# Shaping a nanobody against an HxlR family regulator

We begin with a nanobody that sits against the helices and a short loop of its target, a DNA-binding HxlR family transcriptional regulator from Actinomycetes. Every structure and outcome we discuss comes from computational prediction, with nothing measured at the bench.

Here is the target: MSIAIDVVGGKWKLHLMWVLAEGPQRFGQIRRLLTGVSEKVLAENLRHLEAAGVVHREIYPEIPPRVEYSLTPRGEELSEALSALEAWGDKHRDHVLSCELSTA

And here is the starting nanobody: QVQLQESGGGLVQPGGSLRLSCAASGFTSGGPVMSWVRQAPGEGREWVSRIGLRFGTIYYADSVKGRFTIARDNVKNTLYLLMDSLKSDDTAVYYCARSYNYRVDTGSGVYWGQGTQVTVSS

The two are predicted to dock like this:
């Protein structure tokens, strides 16, 4: 659990996993899908996910070169686990929100 | 409980059109991807199209580009495949699938419907 949280912790890394779960994407496409993220922050988060071995960056020798980001096999496993957690949250939404409203 | 229910298949002449539907029920948040996959008699499953549920990204197999359109009705939680200019090669059982990532051919974390038969008779 703590290792997985270290990998996807923070706002943008989880969103990046969600974007790339839908398919390979270029940097500009990711930026358009994740409104509000700066180019610098996006590059930093992609670099971290690449270093963690869950995102792959591929350079295609086109003119101009095309750079794509995608999930590695390890990243695909992590994405599936994250989706299962999301499903759990949706299933228990009403109970969890009633507890939050009580304490907030 | 995830349930996927396809409909709209049938017999159609070459050059004809069909609209397939896939009603999803029993879950509010599963995997972020819905796909159409088809299987012709004696063949393996062939991925046809997908749509991302969070960001609306859309992809088509080359064999159907320009002829098929995937669409989603968020209110009805229903996925559509609009098939135009149908050919005999499109004859197959068409499956709706929901998955945790774009790779449905690996089998892990994929929910499948029962399938609907499309027959294009020449």
């Amino acid at each position: 659990m703590s290792i997985a949280i270290d990998v996807v912790g923070g706002k943008w890394k989880l969103h990046l996993m969600w974007v790339l779960a839908e398919g390979p994407q270029r940097f500009g496409q990711i930026r358009r899908l994740l409104t509000g993220v700066s180019e610098k922050v996006l590059a930093e988060n992609l670099r971290h996910l690449e270093a963690a071995g869950v995102v792959h960056r591929e350079i295609y020798p086109e003119i101009p070169p095309r750079v794509e980001y995608s999930l590695t096999p390890r990243g695909e496993e992590l994405s599936e686990a994250l989706s299962a957690l999301e499903a759990w949250g949706d299933k228990h939404r009403d109970h969890v929100l009633s507890c939050e409203l009580s304490t907030a | 409980q995830v349930q996927l229910q396809e409909s709209g298949g049938g017999l159609v002449q070459p050059g004809g059109s069909l609209r397939l539907s896939c009603a999803a029920s029993g879950f509010t948040s599963g995997g972020p991807v819905m796909s159409w996959v088809r299987q012709a008699p004696g063949e393996g499953r062939e991925w046809v199209s997908r749509i991302g549920l969070r960001f609306g990204t859309i992809y088509y197999a080359d064999s159907v580009k320009g002829r098929f359109t995937i669409a989603r009705d968020n209110v009805k939680n229903t996925l559509y495949l609009l098939m135009d200019s149908l050919k005999s090669d499109d004859t197959a059982v068409y499956y709706c699938a929901r998955s945790y990532n774009y790779r449905v051919d690996t089998g892990s974390g994929v929910y499948w419907g029962q399938g609907t038969q499309v027959t294009v008779s020449s």

Numbering runs sequentially along each chain, without an antibody scheme.

Look first at CDR2, which gathers around target E22. Binder R50, L53, R54, F55 and T57 all hydrogen-bond to that residue. Binder F55 also rests against target W18, V19, L33 and L34, while binder R54 forms a salt bridge with target E86. Over in CDR3, Y102 shares a backbone hydrogen bond with target A21, and binder R103 pairs with target E76. This design is our current lead, and each variant is built on, and compared with, the lead of the moment.

## G to R at position 30

Binder G30, in CDR1, has no stable contact with the target. With arginine there, the modelled interface is essentially unchanged, and we keep the lead. The arginine does form a salt bridge with target D90, but perhaps the cost of ordering a long side chain cancels the gain.

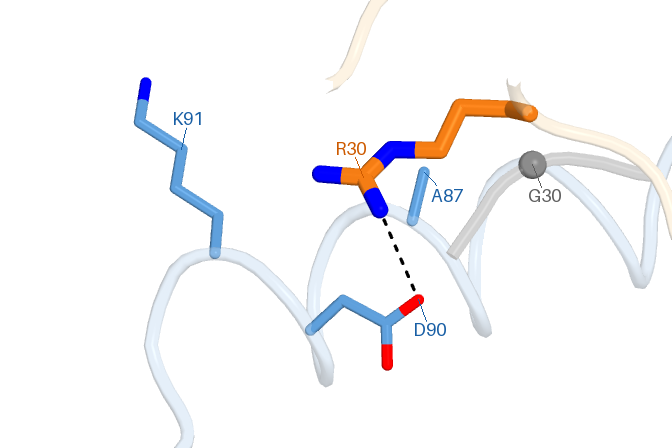
G to R at position 30, with the old side chain gray, the new one orange, and target A87, D90 and K91 blue. The close-ups each come from a single predicted structure, whose polar contacts are dashed; the discussion ignores those that don't recur across predictions.

## G to I at position 30

Now the same unengaged glycine becomes isoleucine. Again the modelled interface holds level, and the lead stays. I30 only grazes target S83, so it probably buries too little surface to matter.

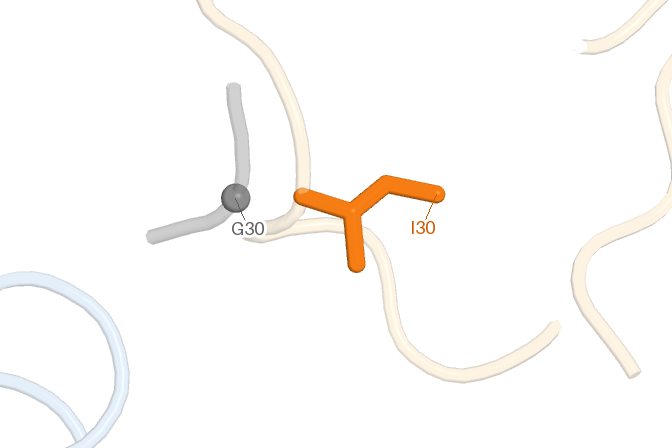
G to I at position 30, with no target residue near enough to draw.

## G to N at position 31, R to S at position 54, G to S at position 109

Binder G31 brushes target S83, and binder G109 has no regular partner. Binder R54 lies against target W18 and pairs with E86.

Replacing them together leaves the modelled interface about where it was, so the lead stands. S54 keeps only the backbone bond to target E22, N31 makes no lasting contact, and S109 hydrogen-bonds to target E80. That gain may offset the losses in CDR2, though we cannot separate the effects.

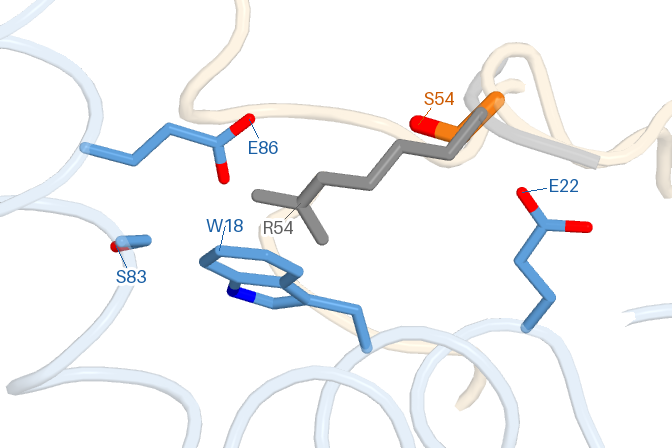
R to S at position 54, with target W18, E22, S83 and E86.

## V to K at position 33

Binder V33 lightly touches target A21 and E22. Put lysine there and the modelled interface deteriorates, so valine stays. K33 touches the same residues just as lightly, but binder Y102 loses its backbone bond to target A21, and binder F55 leaves target L34. The longer, charged side chain may be unsettling its neighbours.

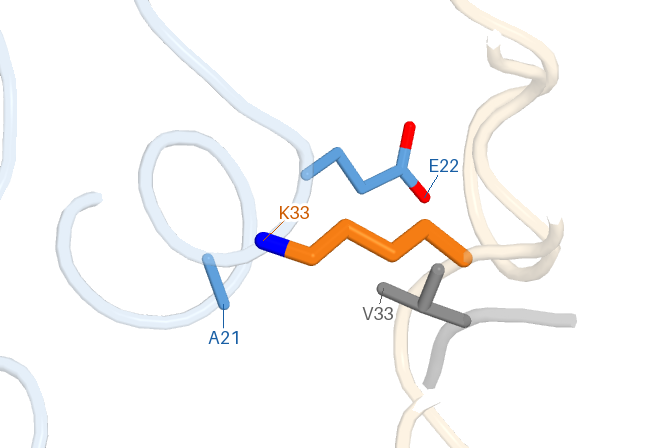
V to K at position 33, with target A21 and E22.

## R to L at position 54, Y to R at position 100

Here we replace binder R54, the partner of target W18, E22 and E86, along with binder Y100, which rests on target E80 and S83. The modelled interface deteriorates, and we set the variant aside. No reliable pose emerges, so contacts cannot tell us which substitution is responsible.

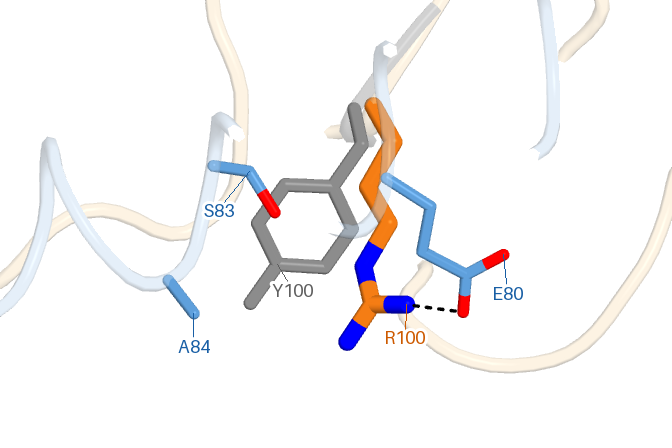
Y to R at position 100, with target E80, S83 and A84.

## R to G at position 50, G to T at position 52

Binder R50 hydrogen-bonds to the backbone of target E22, which binder G52 just skims. Changing both makes the modelled interface deteriorate sharply, and neither substitution is kept. The nanobody cannot be placed with confidence. Losing the hydrogen bond could contribute, as could crowding by threonine.

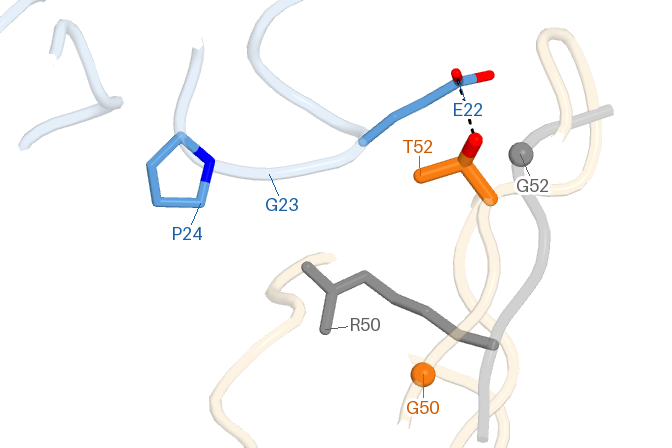
R to G at position 50 and G to T at position 52, with target E22, G23 and P24.

## G to K at position 52, R to K at position 103

Lysine now replaces both the glycine beside target E22 and the arginine that pairs with target E76. We see a large deterioration in the modelled interface and retain the lead. There is no dependable pose to inspect. Since position 103 keeps its charge, the added bulk at 52 is the likelier cause, but that is an inference.

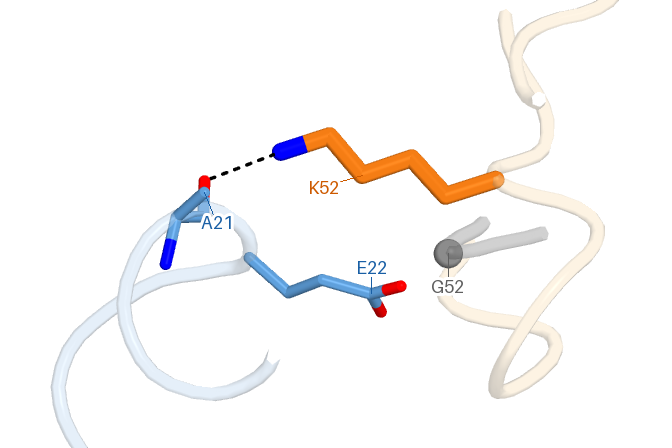
G to K at position 52, with target A21 and E22.

## G to Y at position 31

Binder G31, in faint contact with target S83, becomes tyrosine. The modelled interface improves, and this variant becomes the current lead.

Notice that Y31 itself makes no persistent target contact. Instead, binder T28 now settles against target A87. Tyrosine may favor a CDR1 shape that meets the helix better. Simply removing glycine may not suffice, since the earlier variant carrying N31 brings no net gain.

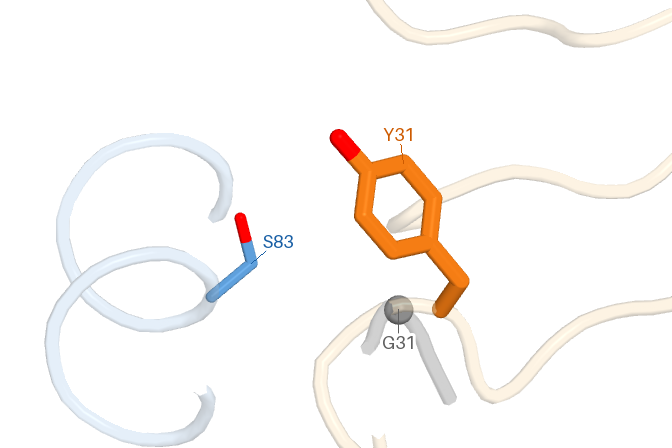
G to Y at position 31, with target S83.

## T to S at position 57, N to R at position 101

In this lead, binder T57 hydrogen-bonds to target E22, and binder N101 lies against target A21. With serine and arginine in their places, the modelled interface deteriorates, so the lead holds.

S57 switches to target Q25, R101 trades target A21 for a salt bridge with E76, and binder F55 loses target L34. The new charge pair apparently fails to repay the lost contacts.

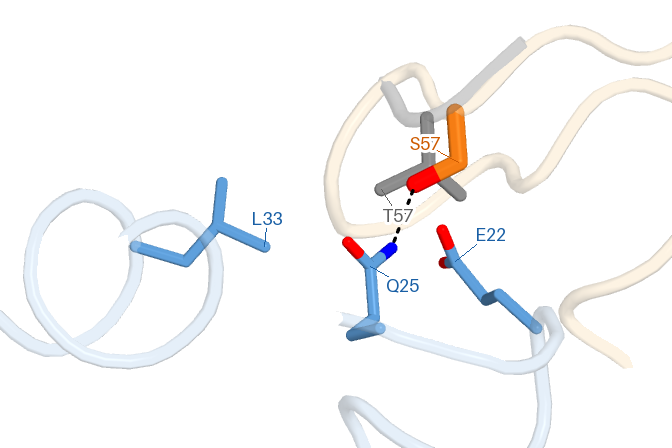
T to S at position 57, with target E22, Q25 and L33.

## G to Y at position 52, N to E at position 101

Binder G52 sits at the edge of target E22, and binder N101 contacts target A21. This pair of substitutions makes the modelled interface deteriorate severely, and we drop both. With the pose uncertain, we can only suggest reasons: tyrosine may not fit, and glutamate may be repelled by target E76 and E80.

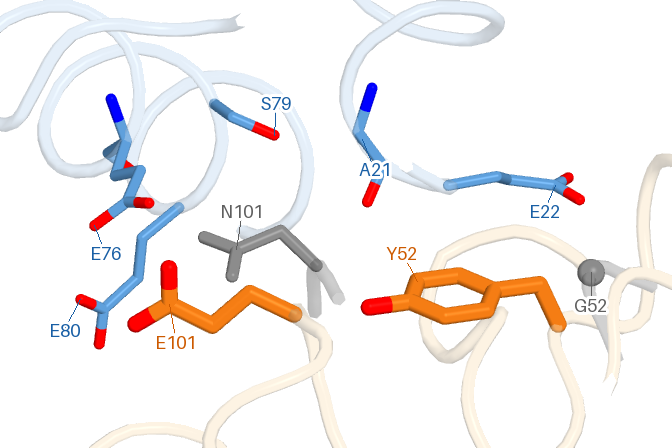
N to E at position 101 and G to Y at position 52, with target A21, E22, E76 and E80.

## S to R at position 29

Binder S29 hydrogen-bonds to target E86 and D90. Swapping in arginine leaves the modelled interface much the same, and the lead keeps serine. R29 forms salt bridges with both acids, but also approaches target R93, whose like charge may cancel the benefit.

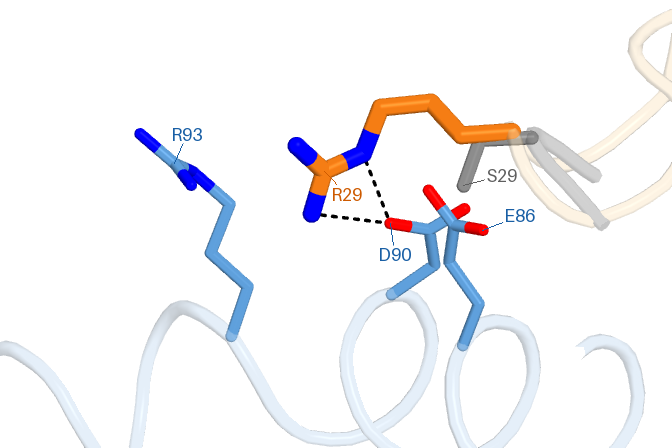
S to R at position 29, with target E86, D90 and R93.

## Y to N at position 59, Y to W at position 102

Binder Y59 touches target G23 and hydrogen-bonds to P24 and Q25, while binder Y102 runs along target A21 through P24. The modelled interface neither improves nor deteriorates appreciably, so both tyrosines stay.

N59 lets go of the target, whereas W102 preserves the backbone bond to target A21 and adds packing there. A loss and a gain may be balancing out.

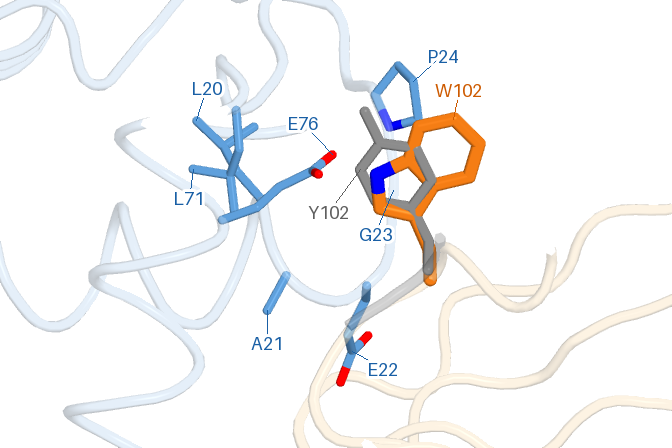
Y to W at position 102, with target L20 through P24, L71 and E76.

## G to K at position 30, T to S at position 57, N to R at position 101

Binder G30 now lightly meets target S83, E86 and D90. Binder T57 and N101 still contact target E22 and A21, respectively. With all of them replaced, the modelled interface deteriorates, and the lead remains.

K30 leans on target S83, S57 bonds to target E22 and Q25, and R101 pairs with target E76. Meanwhile, binder T28, S29 and F55 each lose contact in places. Because S57 keeps its bond to target E22 here, losing that bond cannot explain both variants with S57 and R101. They do share the loss of packing on target A21 and L34.

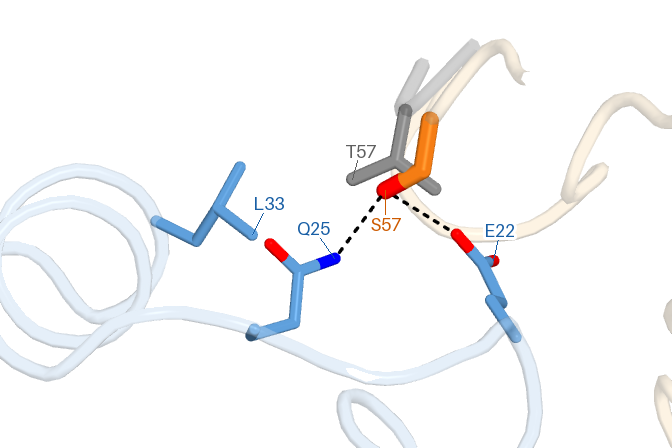
T to S at position 57, with target E22, Q25 and L33.

## P to N at position 32, Y to L at position 100

Binder P32 scarcely reaches target E22, and binder Y100 covers target E80 and S83. With asparagine and leucine, the modelled interface improves, and both join Y31 in the current lead.

N32 hydrogen-bonds to target E86, while L100 stays against target E80, to which binder N101 gains a hydrogen bond. CDR1 also shifts, with T28 leaving target A87. The new polar contacts may outweigh such losses, but neither substitution can claim the credit alone.

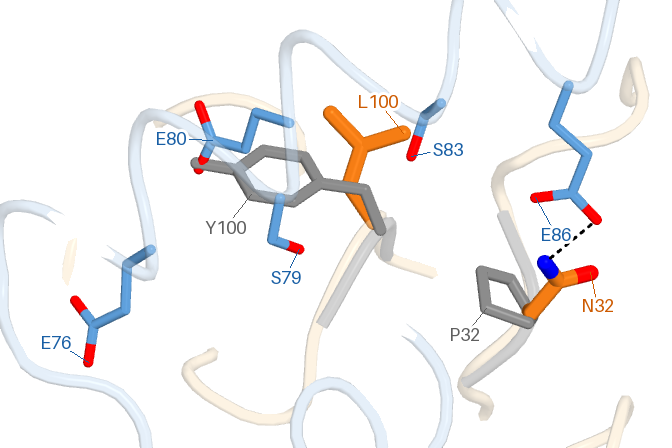
Y to L at position 100 and P to N at position 32, with target E80, S83 and E86.

## R to Y at position 54, G to Y at position 56

Binder R54 still spans target W18, E22 and E86, and binder G56 grazes target E22. When both become tyrosine, the modelled interface deteriorates, and we keep the lead.

Y54 preserves the contacts with target W18 and E22 but cannot form the salt bridge, and binder N101 loses its bond to target E80. Y56 adds no new contact. The missing charge may matter, although the earlier S54 variant tolerates its loss, so bulk could also be involved.

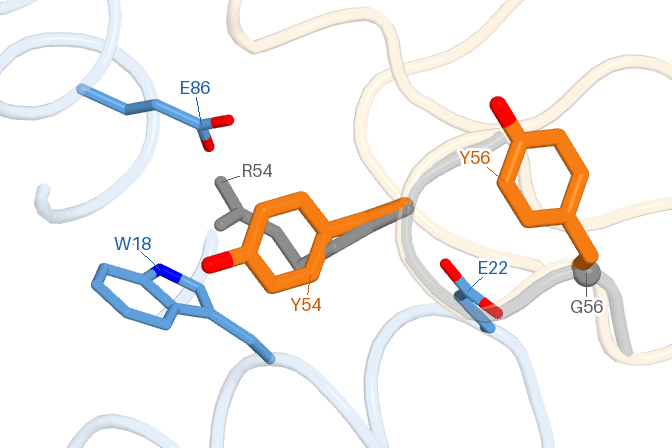
R to Y at position 54 and G to Y at position 56, with target W18, E22 and E86.

## S to R at position 29, T to N at position 57, T to S at position 106

Binder S29 contacts target E86 and D90. Binder T57 bonds to target E22 and touches L33, while binder T106 has no consistent partner. The modelled interface improves, and we carry all these substitutions forward.

R29 forms a salt bridge with target E86, and N57 hydrogen-bonds to target E22 and Q25, adding a backbone bond to E22. S106 remains unengaged. Binder L100 and N101 gain bonds to target S83 and S79, respectively. R29 alone makes little difference in an earlier lead, so the gain may depend on its companions or its changed surroundings.

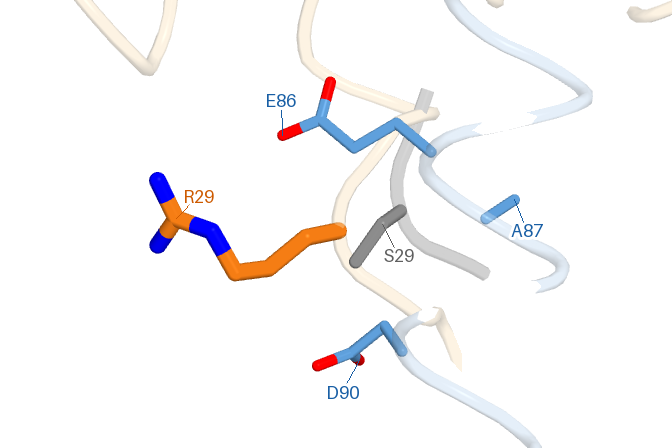
S to R at position 29, with target E86, A87 and D90.

## What this target wants from a binder

That variant is our best design overall: QVQLQESGGGLVQPGGSLRLSCAASGFTRGYNVMSWVRQAPGEGREWVSRIGLRFGNIYYADSVKGRFTIARDNVKNTLYLLMDSLKSDDTAVYYCARSLNYRVDSGSGVYWGQGTQVTVSS

It carries R29, Y31, N32, N57, L100 and S106. Its modelled interface improves greatly on the start, though the prediction is only moderately confident.

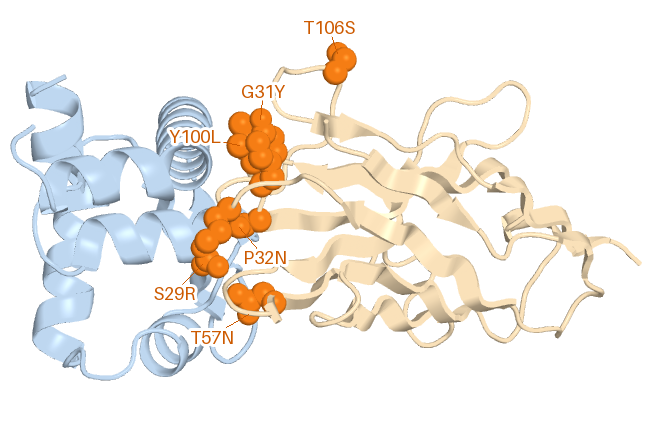
The whole final complex, with the target pale blue, the binder pale orange, and side chains that differ from the start as orange spheres.

The predictions favor a binder that surrounds target E22 and the following loop with hydrogen bonds, here from binder R50, N57, Y59 and the CDR2 backbone. Aromatic side chains flank that network: binder F55 covers the hydrophobic patch around target W18, and binder Y102 lies along target A21, where tryptophan also appears acceptable.

For the target's acidic helix, they favor well-placed positive charges and neutral hydrogen-bond donors. Binder R29, N32 and R54 meet target E86, and binder N101 and R103 meet target E76. Binder T28, Y31 and L100 supply packing along that helix in the final model.

They argue against lysine at binder position 33 and against combining S57 with R101. They also favor keeping binder G52, although every replacement there comes with another substitution. Above all, they give little reason to add a salt bridge for its own sake, especially where it costs existing packing or backbone hydrogen bonds.